How do you grip a surface that is part oil and part charge? This site on an archaeal nickel-type superoxide dismutase maturation protease mixes hydrophobic side chains with acidic and basic ones, spread over strands and loops. Our binder, a nanobody, must cover nonpolar surface without stranding polar groups. Every structure and outcome we discuss is computed, not measured.

Here is the target: MSEDSGDTCLVRINGDSMWPTLRDGDEVECDLGAYEKAPPKVGEIVLSIHPLKSSVRVVKRVTRMNEKGQAILEGDNPDPLATTDSHAFGPVSIHLILGRIVTLDEE

And the starting nanobody: EVQLVESGGGLVQPGGSLRLSCAASGGTSSNYIMGWFRQAPGKEREFVAAIIVKYGRAAYADSVKGRFTISADNSKNTAYLQMNSLKPEDTAVYYCAKLNFTLDDDWGQGTLVTVSS

Here is the predicted structure of the unmutated complex.
Amino acid sequence: MSEDSGDTCLVRINGDSMWPTLRDGDEVECDLGAYEKAPPKVGEIVLSIHPLKSSVRVVKRVTRMNEKGQAILEGDNPDPLATTDSHAFGPVSIHLILGRIVTLDEE
Amino acid sequence: EVQLVESGGGLVQPGGSLRLSCAASGGTSSNYIMGWFRQAPGKEREFVAAIIVKYGRAAYADSVKGRFTISADNSKNTAYLQMNSLKPEDTAVYYCAKLNFTLDDDWGQGTLVTVSS
Repeated sequence: MSEDSGDTCLVRINGDSMWPTLRDGDEVECDLGAYEKAPPKVGEIVLSIHPLKSSVRVVKRVTRMNEKGQAILEGDNPDPLATTDSHAFGPVSIHLILGRIVTLDEE
Repeated sequence: EVQLVESGGGLVQPGGSLRLSCAASGGTSSNYIMGWFRQAPGKEREFVAAIIVKYGRAAYADSVKGRFTISADNSKNTAYLQMNSLKPEDTAVYYCAKLNFTLDDDWGQGTLVTVSS
């Protein structure tokens, strides 16, 4: 890639909601420019502002886009105790999605 | 250590406007997010707006979209929140924050906005 502009930032993963894809304590790159010109796509892992009343940021996978164009965010971890996702906080408007988590084993 | 100082709060009538400022000092990151949050009495702190400073891309809570505009002046390390068409339900202490991704967020001390007749 010829784009070495420093468009990414490091994000530290807290908790196990994305296990085994991302583990507690992992530091991964987040591309804050990824969605400047295009919306998130199903399958991408995103950094988002929590849609309710929290300053908490969430890192989750986009599993579906609904008919209103909102993203359904879910953790990869199958353990229901390990994640709070769109089942708990509902669909997320794409304007709250800050960036794409960059993974080397993305398919 | 990052220091954040909010200013611009006050008493305003419904339908009025205010402009909040958040001056940041001490940070070294060039690609970061500044945000505004608010807390009304008896309620949890809620998200108002955020801006990715490098790109100028803003996010807004649904309750303020179309009425509030967040902006940043990188040369002054300052974020602004222009609040138009203010309603009594906008009454709250407004906090500026620098959102960190590997550390705890940095928060200002807050500035009170009261919207009342």

Numbering runs sequentially along each chain, without an antibody scheme. Mutations are always in the binder, and the template is the best design so far.

## Variant 1

We begin in CDR3 with Leu99→Tyr + Asp105→Ser. Leu99 grazes target Arg57, and Asp105 forms a salt bridge with it. The calculation strongly disfavors the pair. No reliable pose emerges, so we cannot separate added bulk from lost charge.

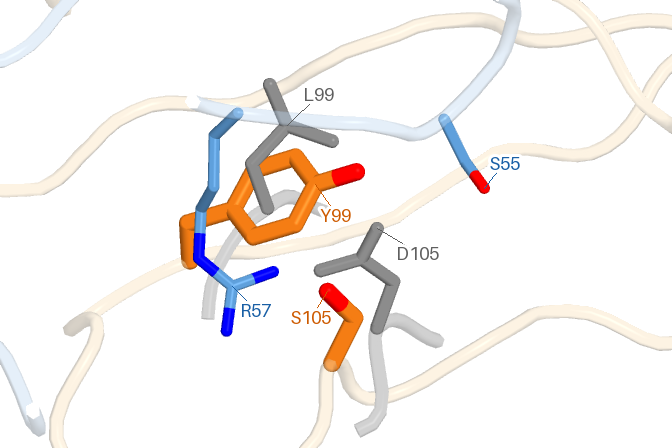
Leu99→Tyr + Asp105→Ser near target Ser55 and Arg57, with old side chains gray, new ones orange and target residues blue. Only one of the repeated predictions is pictured each time, with dashes for its possible hydrogen bonds; a bond that most other predictions lack is treated as absent in the text.

## Variant 2

Next is Tyr55→Asn. This CDR2 tyrosine hydrogen-bonds to target Asp7 and lies against Leu32, Gly33 and Glu36. The predicted effect is negative. Asparagine bonds to the backbone of target Leu32 and still touches Glu36, but binder Arg57 loses its contacts with both. The ring probably covers this loop and steadies its neighbor too.

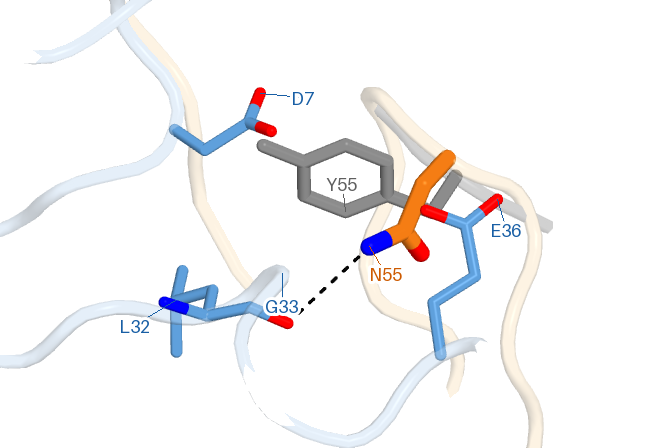
Tyr55→Asn with target Asp7, Leu32, Gly33 and Glu36.

## Variant 3

Now that neighbor: Arg57→Trp. The binder's arginine hydrogen-bonds to the target backbone at Leu32, Ile97 and Leu98, and salt-bridges to Glu36. This mutation is heavily disfavored, leaving no dependable pose. Tryptophan, uncharged and with one side-chain donor, presumably cannot replace that network.

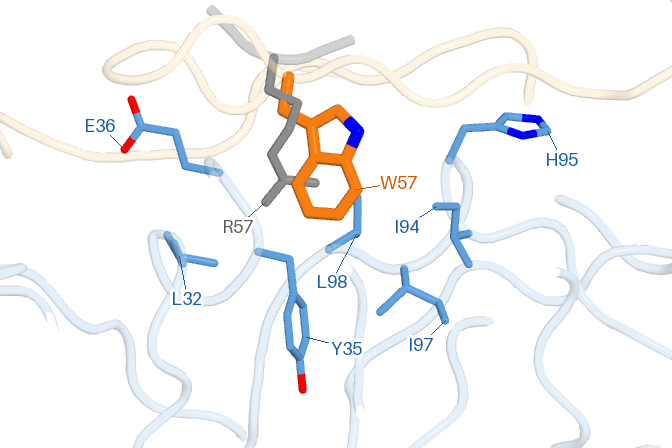
Arg57→Trp among target Leu32, Glu36, Ile97 and Leu98.

## Variant 4

Ser30→His + Leu103→Thr changes a CDR1 and a CDR3 residue, neither in steady contact with the target. The calculation favors it, and it becomes the template. Neither new residue makes steady contact, and binder Ile52 even leaves target Leu98, so the contacts do not explain the gain.

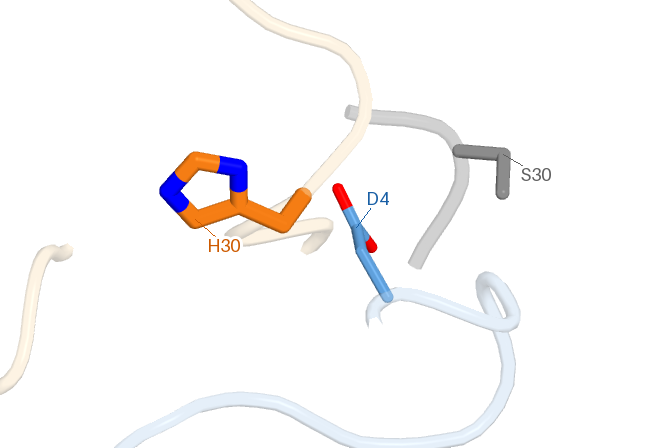
Ser30→His near target Asp4, with the old binder laid onto the new pose.

## Variant 5

Consider Tyr32→Leu + Phe101→Tyr. Binder Tyr32 has no steady partner, while Phe101 sits against target Cys9, Val11, Leu47, Arg57 and Leu98 and pairs backbones with Arg12. The predicted effect is negative. Tyr101 keeps the backbone bond and adds target Leu10, but loses Arg57 and Leu98; the new leucine makes no steady contact. A hydroxyl may suit this oily patch poorly, though either mutation could be responsible.

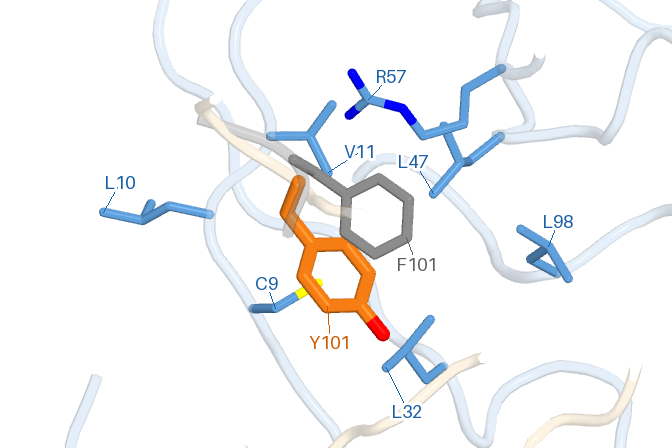
Phe101→Tyr with target Cys9, Val11, Leu47, Arg57 and Leu98.

## Variant 6

In Thr102→Val + Asp105→Gln, the threonine rests on target Leu10, Val11 and Arg12, with a backbone hydrogen bond to Arg12, and the aspartate pairs with target Arg57. The predicted effect is positive, so we carry both forward. Val102 touches only Leu10, and Gln105 nothing steadily. But binder Phe37 and Phe101 now reach target Val56, and Phe101's backbone bonds to target Arg57. Perhaps the loop settles better without the salt bridge.

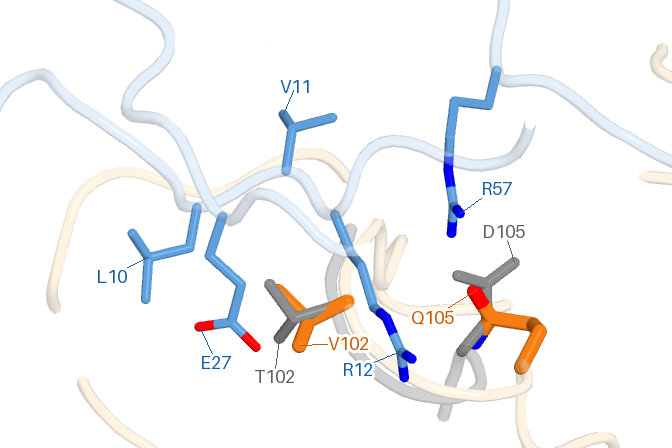
Thr102→Val + Asp105→Gln with target Leu10, Val11, Arg12 and Arg57.

## Variant 7

Ala59→Phe enlarges a CDR2 residue that rests against target Leu96. The calculation strongly disfavors it and finds no trustworthy pose. There is probably too little room here for a ring.

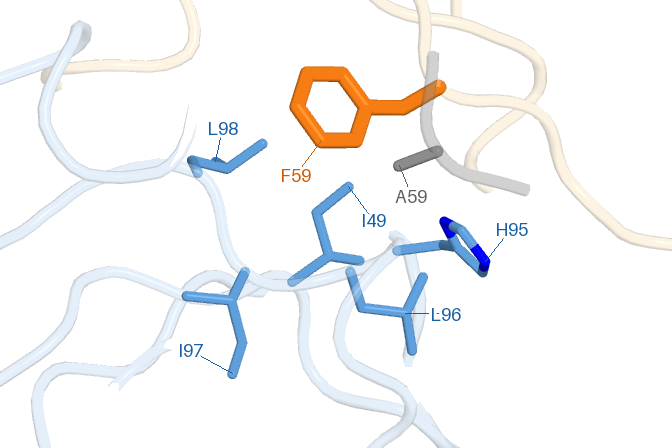
Ala59→Phe beside target Ile49, His95 and Leu96.

## Variant 8

Take Lys54→Gly + Phe101→Thr. The lysine salt-bridges to target Asp7; the phenylalanine now covers target Cys9, Val11, Leu47 and Val56. The predicted effect is sharply negative, with no settled pose. Losing either the charge pair or the hydrophobic cover could account for that.

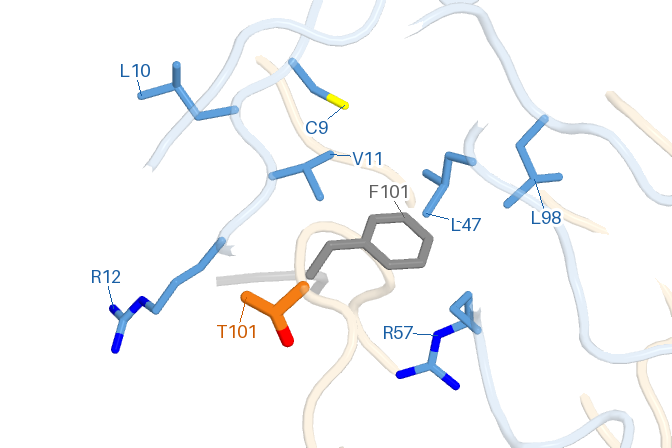
Phe101→Thr with target Cys9, Val11, Arg12 and Leu47.

## Variant 9

Thr103→Leu + Gln105→Asp restores two starting residues. Thr103 only brushes target Arg57, and Gln105 has no steady contact. This variant is disfavored. Leu103 finds no partner, and Asp105 regains its salt bridge, while the Val56 contacts and Phe101's bond to target Arg57 disappear. That bridge may compete with a better loop arrangement, although the leucine could also matter.

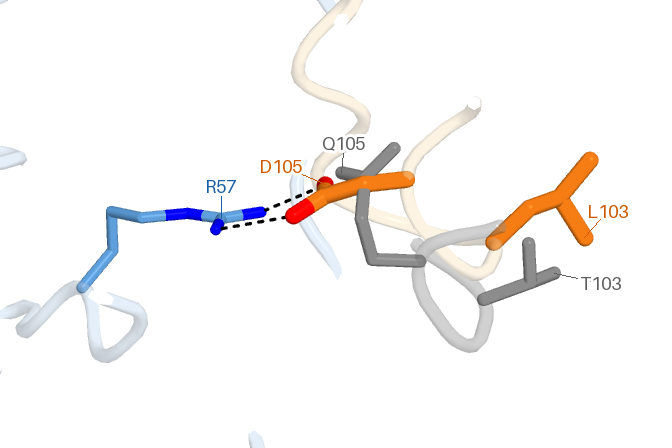
Thr103→Leu + Gln105→Asp with target Arg57.

## Variant 10

With Ile33→Val + Thr103→Ile, we shorten a CDR1 side chain lying on target Leu32 and Leu98 and replace the threonine skimming target Arg57. The predicted effect is neutral, and the template stays. Val33 keeps only Leu32, and Ile103 has no steady contact. Binder Phe101 trades target Val56 for Arg57 and Leu98, which may compensate.

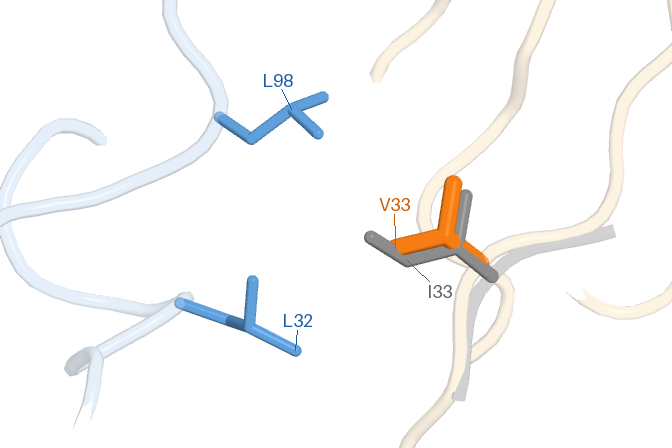
Ile33→Val with target Leu32 and Leu98.

## Variant 11

Arg57→Glu + Leu99→Glu replaces the binder arginine that holds target Glu36 and nearby backbone, plus a leucine grazing target Val56. The calculation heavily disfavors this, giving no credible pose. Glu57 would face another acid and backbone oxygens, a likely repulsion, though Glu99 may contribute.

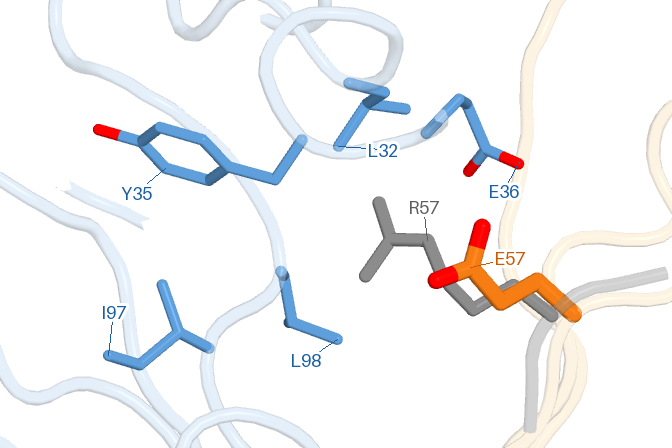
Arg57→Glu near target Leu32, Glu36, Ile97 and Leu98, with the variant laid onto the earlier design's pose.

## Variant 12

Next, Asn31→Leu + Ala59→Thr. Asn31 lies against target Asp7 and Leu32, and Ala59 against target Leu96. The predicted effect is strongly negative, and the pose is uncertain. Leucine may sit badly beside an acid, or threonine may crowd position 59.

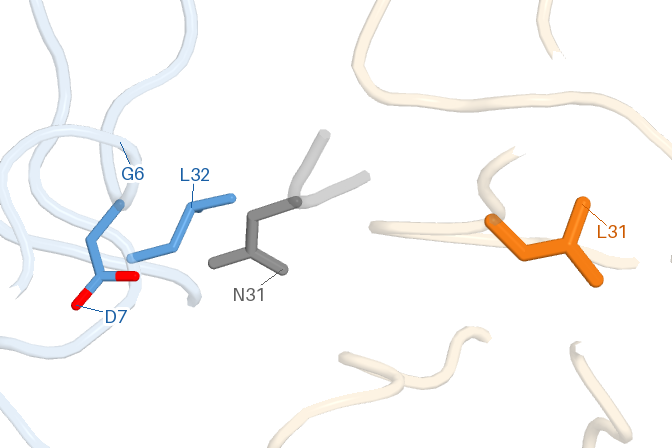
Asn31→Leu near target Gly6, Asp7 and Leu32, with the variant laid onto the earlier design's pose.

## Variant 13

Ile33→Gln + Ala58→Glu alters the isoleucine on target Leu32 and Leu98 and an alanine just reaching target His95. It is strongly disfavored, with no reliable complex. An amide between two leucines is plausibly costly, but the added charge is not tested separately.

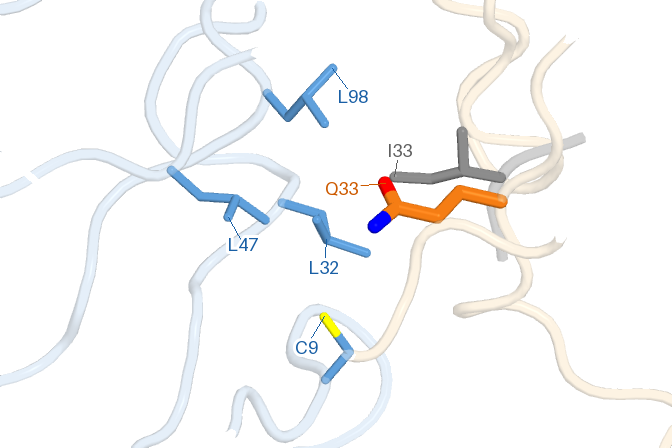
Ile33→Gln with target Cys9, Leu32, Leu47 and Leu98.

## Variant 14

Now Ala59→Trp + Phe101→Glu, changing the contact with target Leu96 and the ring over target Cys9, Val11, Leu47 and Val56. The predicted effect is very negative, and no convincing pose appears. Crowding at position 59 and a charge on nonpolar surface are both plausible causes.

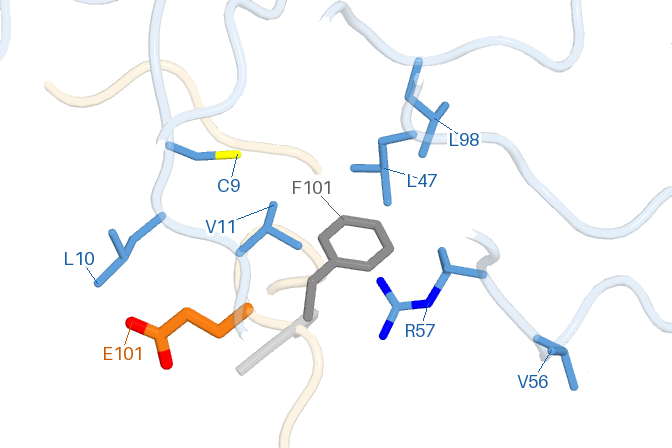
Phe101→Glu with target Cys9, Val11, Leu47 and Val56.

## Variant 15

Tyr55→Leu + Arg57→Tyr changes two CDR2 residues sharing target Leu32 and Glu36, with the tyrosine also bonding to Asp7. The calculation strongly disfavors the pair and cannot place the binder reliably. Neither replacement offers a positive charge or the arginine's several donors, which likely matters on this acidic loop.

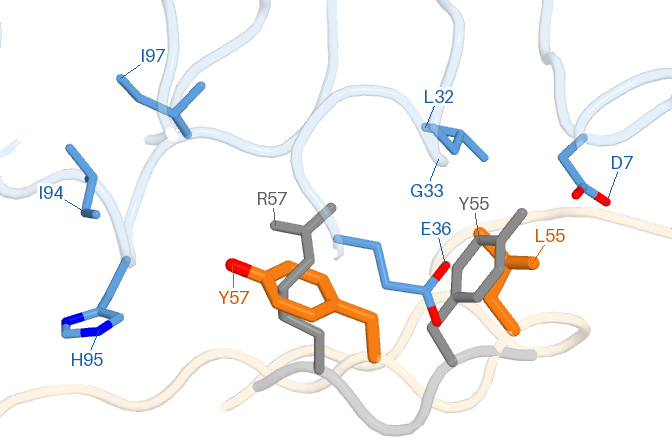
Tyr55→Leu + Arg57→Tyr with target Asp7, Leu32, Gly33 and Glu36.

## Variant 16

Ile33→Tyr + Phe101→Leu moves a ring between positions: Ile33 touches target Leu32 and Leu98, and Phe101 the patch around target Val11. The predicted effect is steeply negative, without a dependable pose. Tyrosine may be too large, leucine too small, or both.

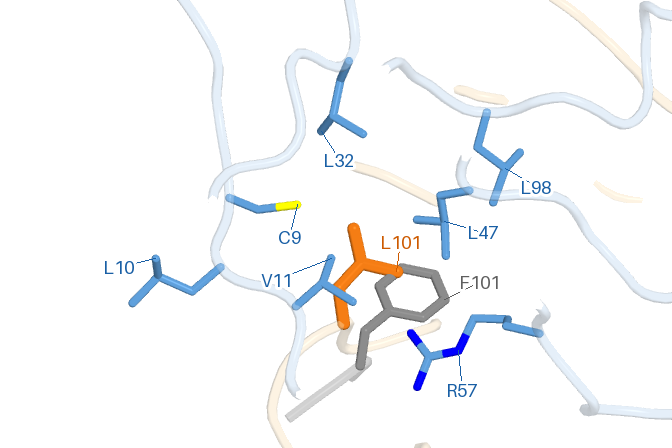
Phe101→Leu with target Cys9, Val11, Leu47 and Leu98.

## Variant 17

In Asn31→His + Thr103→Trp, the asparagine contacts target Asp7 and Leu32, while the threonine barely meets target Arg57. This is strongly disfavored. His31 makes no steady contact. Trp103 reaches target Val11, Arg12 and Arg57, but binder Phe101 loses Cys9 and its backbone bond to Arg12. The large ring may gain its contacts by displacing more useful ones.

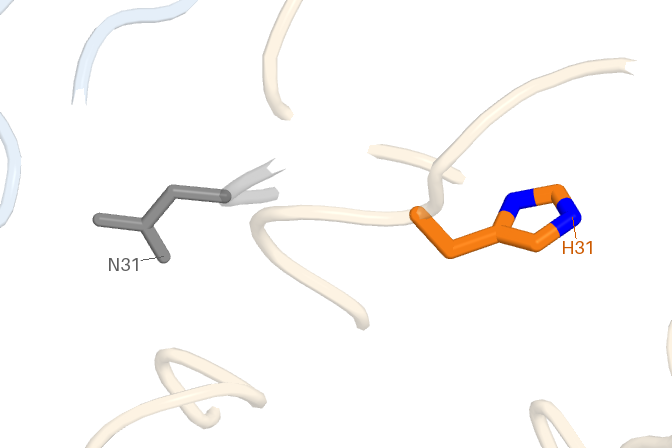
Asn31→His, with the old binder laid onto the new pose and no target residue close enough to draw.

## Variant 18

Asn31→Arg + Phe101→Leu again changes the residue beside target Asp7 and Leu32, along with the ring whose backbone bonds to target Arg12 and Arg57. The calculation heavily disfavors it. Arg31 finds no steady partner, and Leu101 merely grazes target Arg57. New contacts from binder Leu99 and Asn100 apparently cannot make up for these losses.

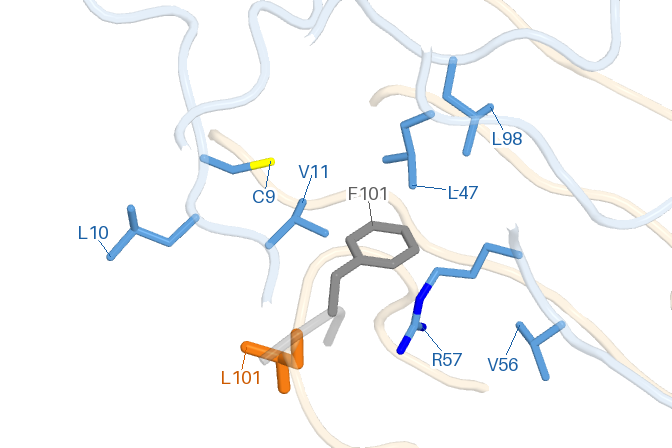
Phe101→Leu with target Cys9, Val11, Leu47, Val56 and Arg57.

## Variant 19

Tyr32→Ala trims a CDR1 residue with no steady target contact. The calculation favors it, and we keep it. Alanine lightly touches target Gly6, Thr8 and Leu32. Binder His30 gains a hydrogen bond to the backbone of target Asp4, Phe101 packs against target Arg57, and Val102 reaches Val11, although Ile33 loses Leu98. Removing the ring probably lets CDR1 approach more closely.

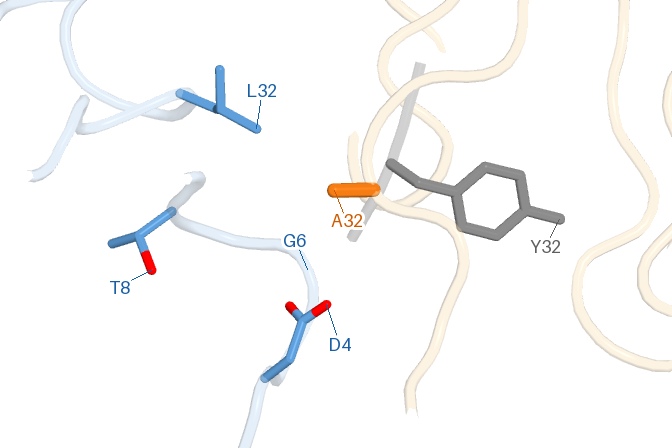
Tyr32→Ala with target Asp4, Gly6, Thr8 and Leu32.

## What the target asks for

The best design overall carries Ser30→His + Tyr32→Ala + Thr102→Val + Leu103→Thr + Asp105→Gln. The calculation strongly favors it over the start, though its interface is predicted with only moderate confidence.

Its sequence is: EVQLVESGGGLVQPGGSLRLSCAASGGTSHNAIMGWFRQAPGKEREFVAAIIVKYGRAAYADSVKGRFTISADNSKNTAYLQMNSLKPEDTAVYYCAKLNFVTDQDWGQGTLVTVSS

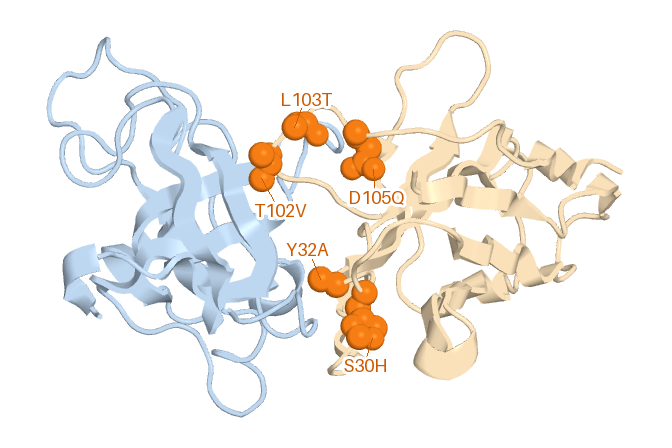
The whole final complex, with the target pale blue, the binder pale orange and side chains that differ from the start as orange spheres.

So what do the predictions favor? In CDR2, they favor arginine at binder position 57, meeting target Glu36 and nearby backbone, tyrosine at 55 covering the adjacent loop, and a small alanine at 59 against target Leu96. Each has a single-mutation test behind it. Lys54 supplies a salt bridge to target Asp7, though it is never tested alone.

In CDR3, they favor phenylalanine at 101, covering target Cys9, Val11 and Leu47 and pairing backbones with Arg12. Every replacement fares worse, but always alongside another mutation. Valine at 102 and neutral glutamine at 105 are favored together. In CDR1, the preference is for alanine at 32 and, less certainly, asparagine at 31 and a modest aliphatic side chain at 33.

The predictions warn against losing the binder's Arg57, adding bulk at 59 and, more tentatively, putting polar groups on the hydrophobic patch or a large ring at 103. Here, an extra contact or salt bridge seems worthwhile only when it leaves the central interactions in place.